# Minibinder substitutions against Ten1

The target is the CST complex subunit Ten1 from Eurotiales.

Target sequence: MNGPLPSTRAFLSDLPALPVNSKVRFLGCVRTYNIQKGHLILEHNYPRQKPPQEPPSVAVDINAVLETITSEELSVGAWVNVLGYVRRIARSDDDSAVSPSHTNPVYVEAVMVFPAGAVALGEYERILQEALGVERRVRRTG

Starting binder: NIIKEMQILVELPGFGKKIFDIIASLVRKYLKGNEKLKKEFERFLKQLEFTYSENNPEVQELKKVFEEVKQ

Predicted structure:
Amino acid sequence: MNGPLPSTRAFLSDLPALPVNSKVRFLGCVRTYNIQKGHLILEHNYPRQKPPQEPPSVAVDINAVLETITSEELSVGAWVNVLGYVRRIARSDDDSAVSPSHTNPVYVEAVMVFPAGAVALGEYERILQEALGVERRVRRTG
Amino acid sequence: NIIKEMQILVELPGFGKKIFDIIASLVRKYLKGNEKLKKEFERFLKQLEFTYSENNPEVQELKKVFEEVKQ
Repeated sequence: MNGPLPSTRAFLSDLPALPVNSKVRFLGCVRTYNIQKGHLILEHNYPRQKPPQEPPSVAVDINAVLETITSEELSVGAWVNVLGYVRRIARSDDDSAVSPSHTNPVYVEAVMVFPAGAVALGEYERILQEALGVERRVRRTG
Repeated sequence: NIIKEMQILVELPGFGKKIFDIIASLVRKYLKGNEKLKKEFERFLKQLEFTYSENNPEVQELKKVFEEVKQ
């Protein structure tokens, strides 16, 4: 039987391209917290977007971790790490016609959320982009 | 807080065995006799298991070091 797999470290802008139920670790900045849904909306402007384009964002369902999350992780502007699983909306409905889009909306079911340390964002982005580029090249030649 | 220092060490992607060796050294040095830090380290270790897999040899070594400290 397969043991647990390592997480994929990804930019949150890449999450919709990952297979459903991917185990992920990513960084994001709190944009808002939707108390009614228990969703934290995170953003990270990478790849860089210039106004009026909005930064890439993702919804994170934190209902399973509410007992461990503090006000620090819920504050607008805070940078946090998210460990969790990529989920998709399980069924379509007709409130917005089924899109012929190649990607469906995703959210992340959180397993852990904790503050980012003193992270140098430029260095984080450079290192992660390098790592993903290497993986892409290796997969193409394989 | 030493656990926060450990957290900084693993924040960036792509760090390898040397980081785990540093963490193991800190666990041996500072966690013995400190039940609050042991509790905090258990949560940190769960983060590492999720990130790197519980089958990761470095994670397994850290678990072994932590069990030694708990004795």

All structures and effects on binding described here are computed predictions, not measurements.

## Val10Asp and Glu54Phe

Binder Val10, in helix 1, makes a backbone hydrogen bond with target Arg9, while loop residue Glu54 grazes target Pro4. What happens with Val10Asp and Glu54Phe?

Predicted affinity falls sharply. The candidate has no reliable bound position, and neither substitution can be blamed alone.

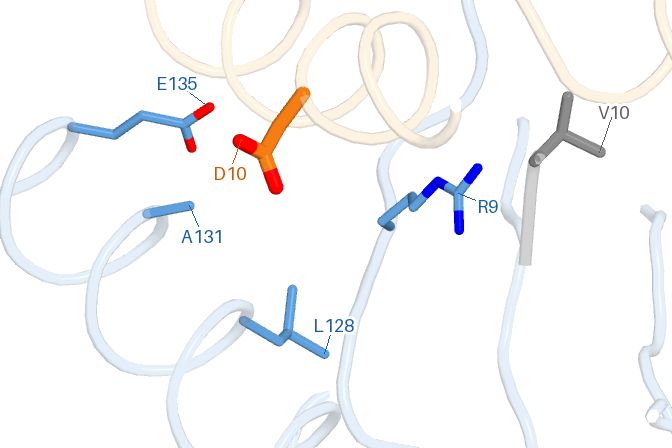
Val10Asp is overlaid on the earlier pose, with the old side chain gray, the new one orange, and target Arg9, Leu128, Ala131 and Glu135 blue. Dashes in these pictures mark polar contacts in a single prediction; the description keeps to bonds found in a majority of the models.

## Pro13Arg and Thr51Ser

The binder's loop residue Pro13 rests against target Arg9, Ile127 and Leu128. Its Thr51, in helix 3, pairs backbones with target Ser7 and both touches and hydrogen-bonds to Arg25. How do Pro13Arg and Thr51Ser fare?

They are predicted to be very harmful, leaving the docking uncertain. The new arginine might repel target Arg9, but either change could be responsible.

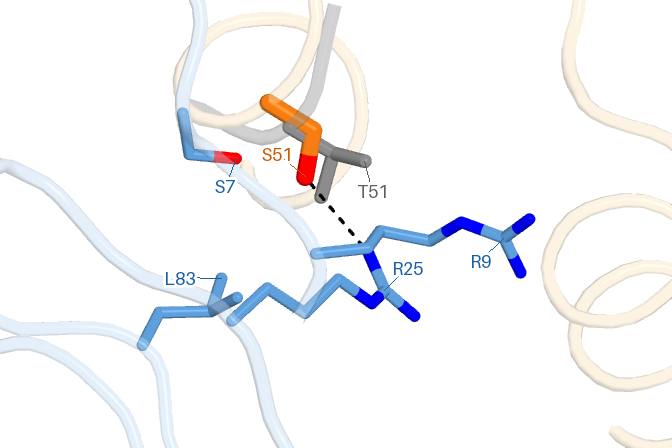
Thr51Ser is shown with target Ser7, Arg9, Arg25 and Leu83.

## Arg43Val

Binder Arg43, in helix 3, leans on target Met112. What does Arg43Val do?

It is predicted to strengthen binding, and this candidate becomes the working design. Val43 makes no lasting contact, and binder Lys46 takes over at Met112, suggesting the arginine is dispensable. Binder Gln7 loses its packing against target Phe114, and binder Gln47 its hydrogen bond to target Arg25, so the contacts do not readily explain the gain.

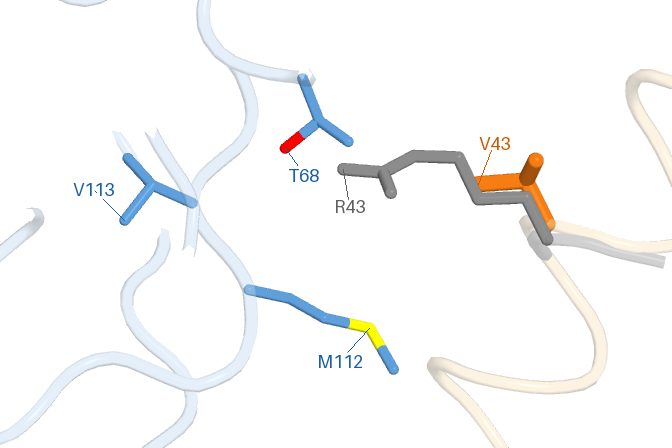
Arg43Val is shown with target Thr68, Met112 and Val113.

## Leu12Ile and Phe50Thr

Binder loop residue Leu12 meets target Val119, Tyr124 and Ile127. In helix 3, Phe50 lies against target Ser7, Lys23, Leu83, Gly84, Tyr85 and Val111, with backbone hydrogen bonds to Ser7 and Lys23. What follows from Leu12Ile and Phe50Thr?

The candidate is a far poorer predicted binder, with no settled placement. Either substitution could spoil a close hydrophobic fit.

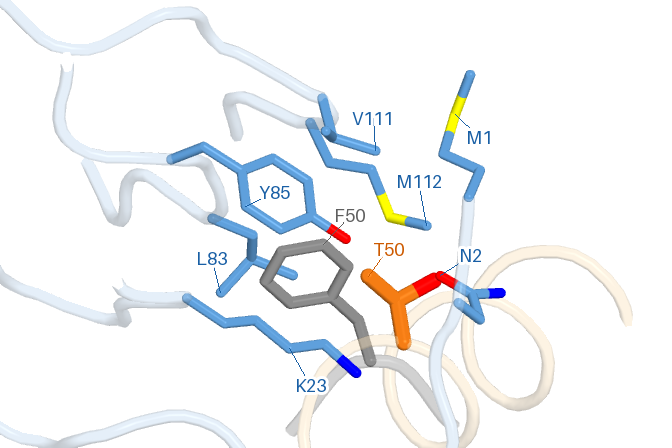
Phe50Thr is overlaid on the earlier pose near target Lys23, Leu83, Tyr85 and Val111.

## Lys46Arg and Thr51Ile

In binder helix 3, Lys46 touches target Met112, and Thr51 hydrogen-bonds to target Ser7 and Arg25. Do Lys46Arg and Thr51Ile help or hurt?

Together they are predicted to weaken binding greatly. No dependable complex emerges. Isoleucine lacks a hydroxyl to offer Arg25, a plausible cause that this pair does not isolate.

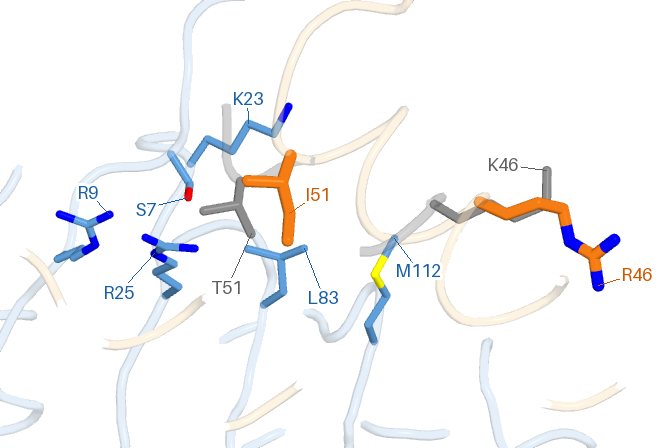
Thr51Ile and Lys46Arg appear with target Ser7, Arg25, Leu83 and Met112.

## Ser53Asp

Binder loop residue Ser53 hydrogen-bonds to the backbone of target Pro4 and touches Leu5 and Pro6. What is the effect of Ser53Asp?

Predicted affinity drops steeply, and the binder's position becomes unclear. Serine probably donates a hydrogen bond to the backbone carbonyl, which a charged aspartate cannot do.

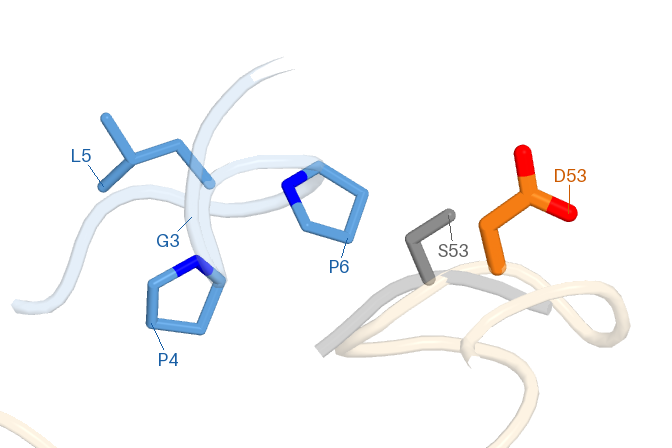
Ser53Asp is shown with target Gly3, Pro4, Leu5 and Pro6.

## Ile8Ala

Binder Ile8, in helix 1, sits against target Gly117. How does Ile8Ala compare?

It is predicted to be helpful and joins Arg43Val in the working design. Ala8 only brushes target Ala118, while binder Leu12 gains contact with target Glu123. Less bulk may let the helix settle more comfortably beside this target loop.

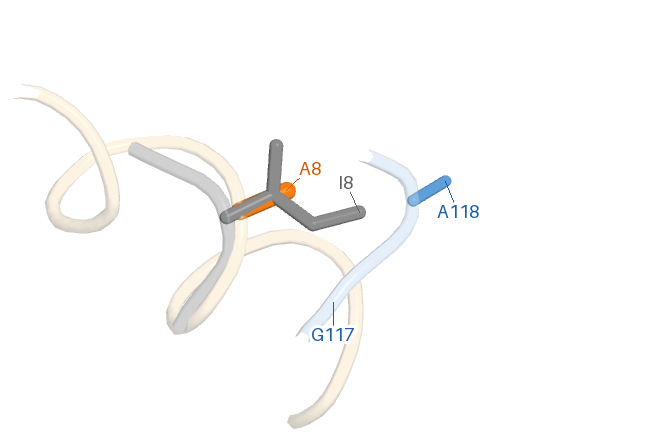
Ile8Ala appears with target Gly117 and Ala118.

## Val43Arg and Tyr52Val

In binder helix 3, Val43 has no regular target partner, while Tyr52 hydrogen-bonds to target Arg9. What comes of Val43Arg with Tyr52Val?

This is a much poorer predicted binder, without a trustworthy docking. It reverses an earlier gain and removes the tyrosine hydroxyl, and both may contribute.

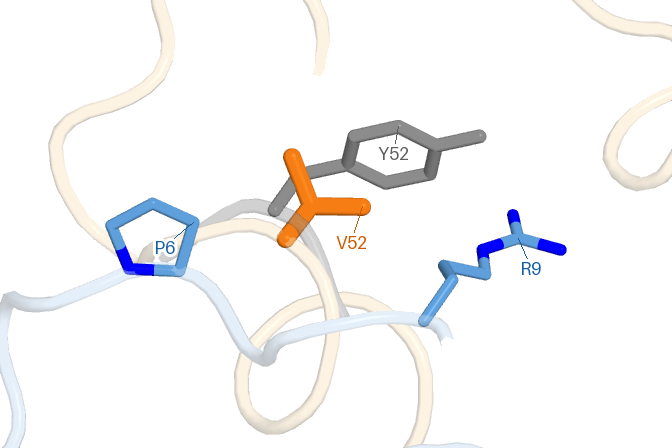
Tyr52Val is overlaid on the earlier pose beside target Pro6 and Arg9.

## Tyr52Val

With binder Val43 retained, what does Tyr52Val do by replacing that partner of target Arg9?

Predicted affinity again falls sharply, with no clear bound arrangement, so this substitution is enough by itself. Short, nonpolar valine presumably cannot replace tyrosine's reach or hydrogen bond.

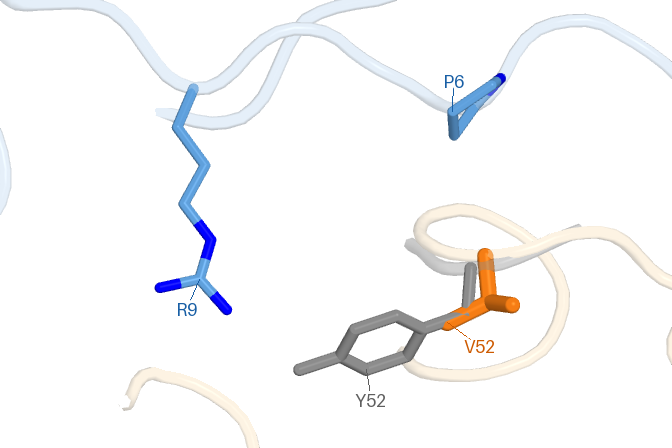
Tyr52Val is shown with target Pro6 and Arg9.

## Phe50Ile

Binder Phe50 covers the target's strand surface around Leu83, Gly84, Tyr85 and Val111. How does Phe50Ile fare?

It is predicted to be very harmful, and the binder cannot be placed reliably. Hydrophobicity alone seems insufficient: a broad, flat ring may fill the space above Gly84 better than a branched chain.

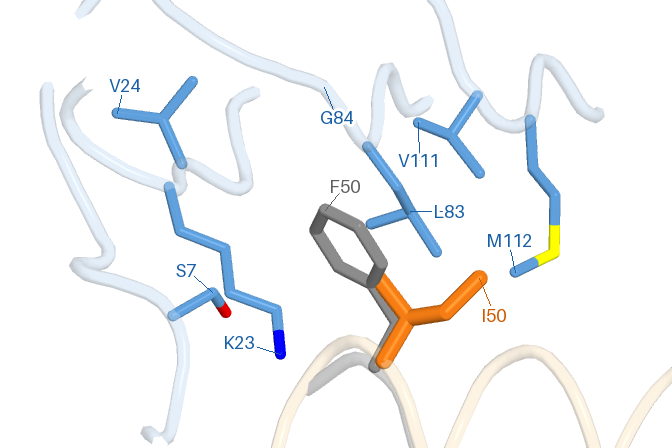
Phe50Ile is overlaid on the earlier pose near target Lys23, Leu83, Gly84 and Val111.

## Leu12Ser

Binder Leu12 nestles between target Val119 and the helix bearing Glu123, Tyr124 and Ile127. What happens with Leu12Ser?

Binding is predicted to weaken greatly, and the complex is poorly defined. Small, polar serine probably leaves this largely hydrophobic patch unfilled.

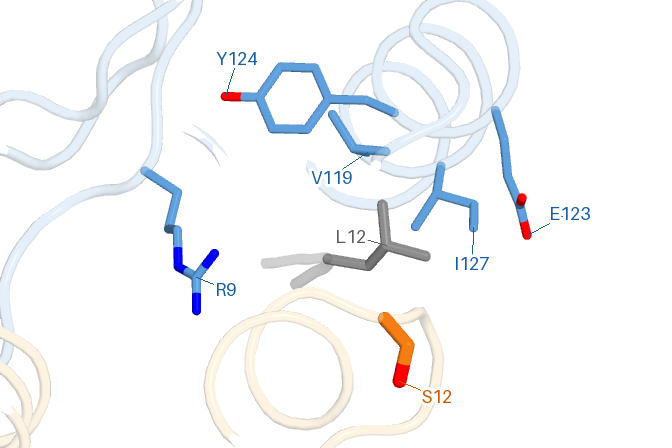
Leu12Ser is overlaid on the earlier pose near target Val119, Glu123, Tyr124 and Ile127.

## Gln47Leu

Binder Gln47, in helix 3, contacts target Leu83, Met112 and Phe114. What does Gln47Leu do?

Predicted affinity falls a long way, with no dependable docking. These nonpolar neighbours do not explain the loss. Glutamine's shape, or its polar tip near target Arg25, may matter.

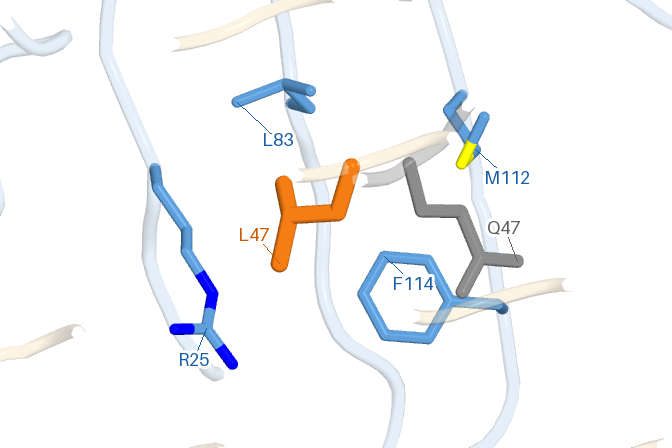
Gln47Leu appears with target Arg25, Leu83, Met112 and Phe114.

## Pro13Gly

Binder Pro13 lies against target Arg9, Ile127 and Leu128. How does Pro13Gly affect the design?

The candidate is a far poorer predicted binder, and its placement is uncertain. Glycine likely sacrifices both the ring's packing and its stiffening of the loop.

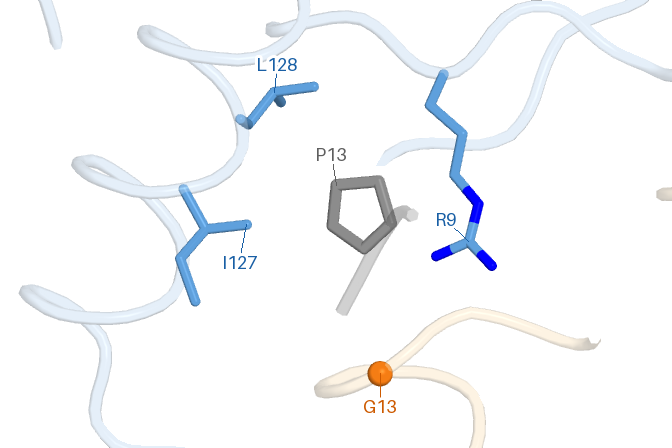
Pro13Gly is overlaid on the earlier pose near target Arg9, Ile127 and Leu128.

## Thr51Ser

Binder Thr51 hydrogen-bonds to target Ser7 and Arg25 and also presses against Arg25. What does Thr51Ser do alone?

It is predicted to be very harmful. Ser51 keeps those hydrogen bonds and adds a backbone hydrogen bond with Ser7, but loses the packing against Arg25. Threonine's methyl group therefore appears important, perhaps also for orienting the hydroxyl.

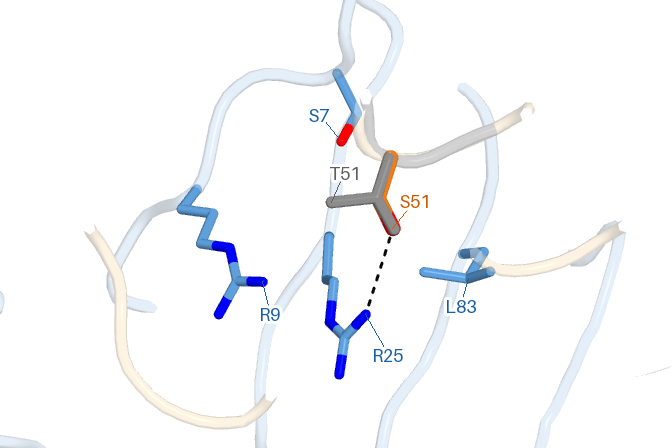
Thr51Ser appears with target Ser7, Arg9, Arg25 and Leu83.

## Gln7Arg and Ser53Asp

Binder Gln7, in helix 1, skims target Phe114. Binder Ser53 hydrogen-bonds to the backbone of target Pro4 and touches Pro4 and Pro6. What results from Gln7Arg with Ser53Asp?

Predicted affinity plunges, and no clear binding position is found. Ser53Asp probably suffices to explain this, given its earlier result, so the effect of Gln7Arg is unknown.

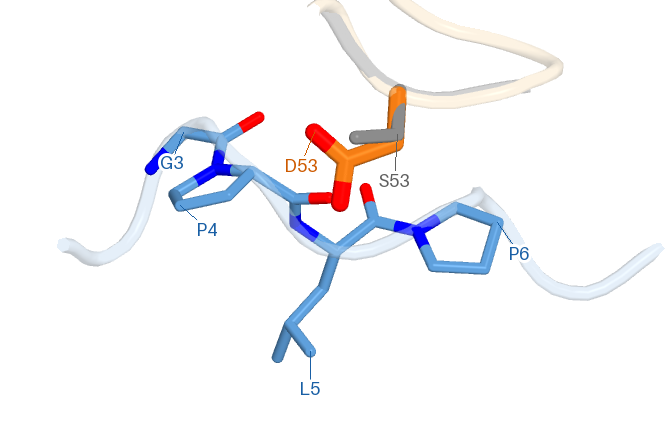
Ser53Asp is overlaid on the earlier pose beside target Gly3, Pro4, Leu5 and Pro6.

## Tyr30Gln and Glu61Lys

Binder Tyr30, in helix 2, and Glu61, in helix 4, have no persistent target contacts. How do Tyr30Gln and Glu61Lys fare?

The candidate is a better predicted binder and becomes the working design. Neither new residue engages the target steadily. Binder Glu11 loses its salt bridge to target Arg25, and binder Leu12 its contact with target Glu123. The contacts do not explain the gain, and neither substitution can be credited alone.

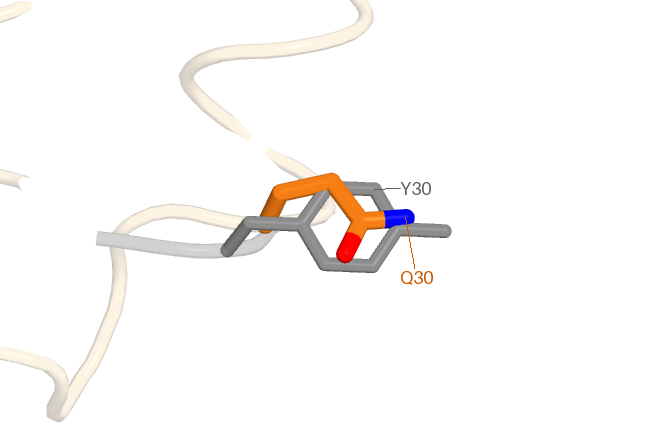
Tyr30Gln is shown with no target residue close enough to draw.

## Phe50Val

Binder Phe50 spans the target patch around Leu83 and Tyr85, now including Met112, with backbone hydrogen bonds to Ser7 and Lys23. What follows from Phe50Val?

It is predicted to weaken binding severely, leaving no reliable complex. Like threonine and isoleucine, valine branches near the backbone and probably cannot cover the ring's footprint.

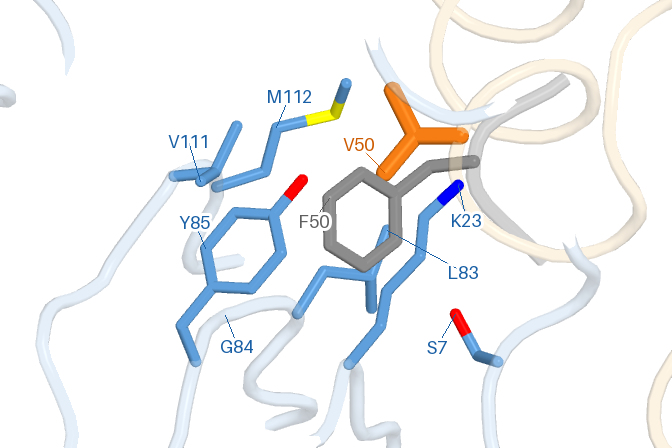
Phe50Val is overlaid on the earlier pose near target Ser7, Lys23, Leu83, Tyr85 and Met112.

## What the predictions favor for Ten1

The best design carries Ile8Ala, Tyr30Gln, Arg43Val and Glu61Lys, and is a far better predicted binder than the start.

Final sequence: NIIKEMQALVELPGFGKKIFDIIASLVRKQLKGNEKLKKEFEVFLKQLEFTYSENNPEVQKLKKVFEEVKQ

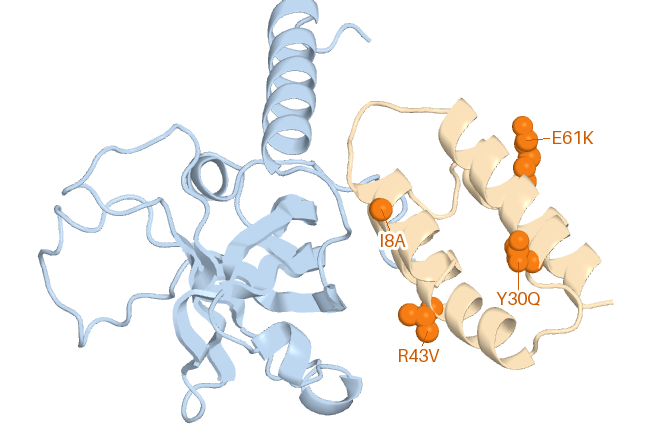
The final complex shows the target in pale blue and the binder in pale orange, with side chains that differ from the start as orange spheres.

Two binder segments carry the modelled interface. In the first, Val10 and Glu11 make backbone hydrogen bonds with target Arg9, and Glu11 also bonds to target Asn81 and Gly117. Next to them, the predictions favor a hydrophobic leucine at 12 and a rigid proline at 13 against the target helix around Ile127.

In the second, they favor glutamine over leucine at 47, an aromatic ring at 50 across the target's strands, and threonine at 51 to offer target Arg25 both hydroxyl and methyl. Tyrosine at 52 reaches target Arg9, and a small hydrogen-bond donor at 53 suits the backbone of target Pro4.

The predictions argue against shrinking the side chains at 12, 13 and 50 to 52, or placing aspartate at 53, and even conservative swaps can be costly. They favor changes outside these segments: alanine at 8, valine at 43, and glutamine at 30 together with lysine at 61.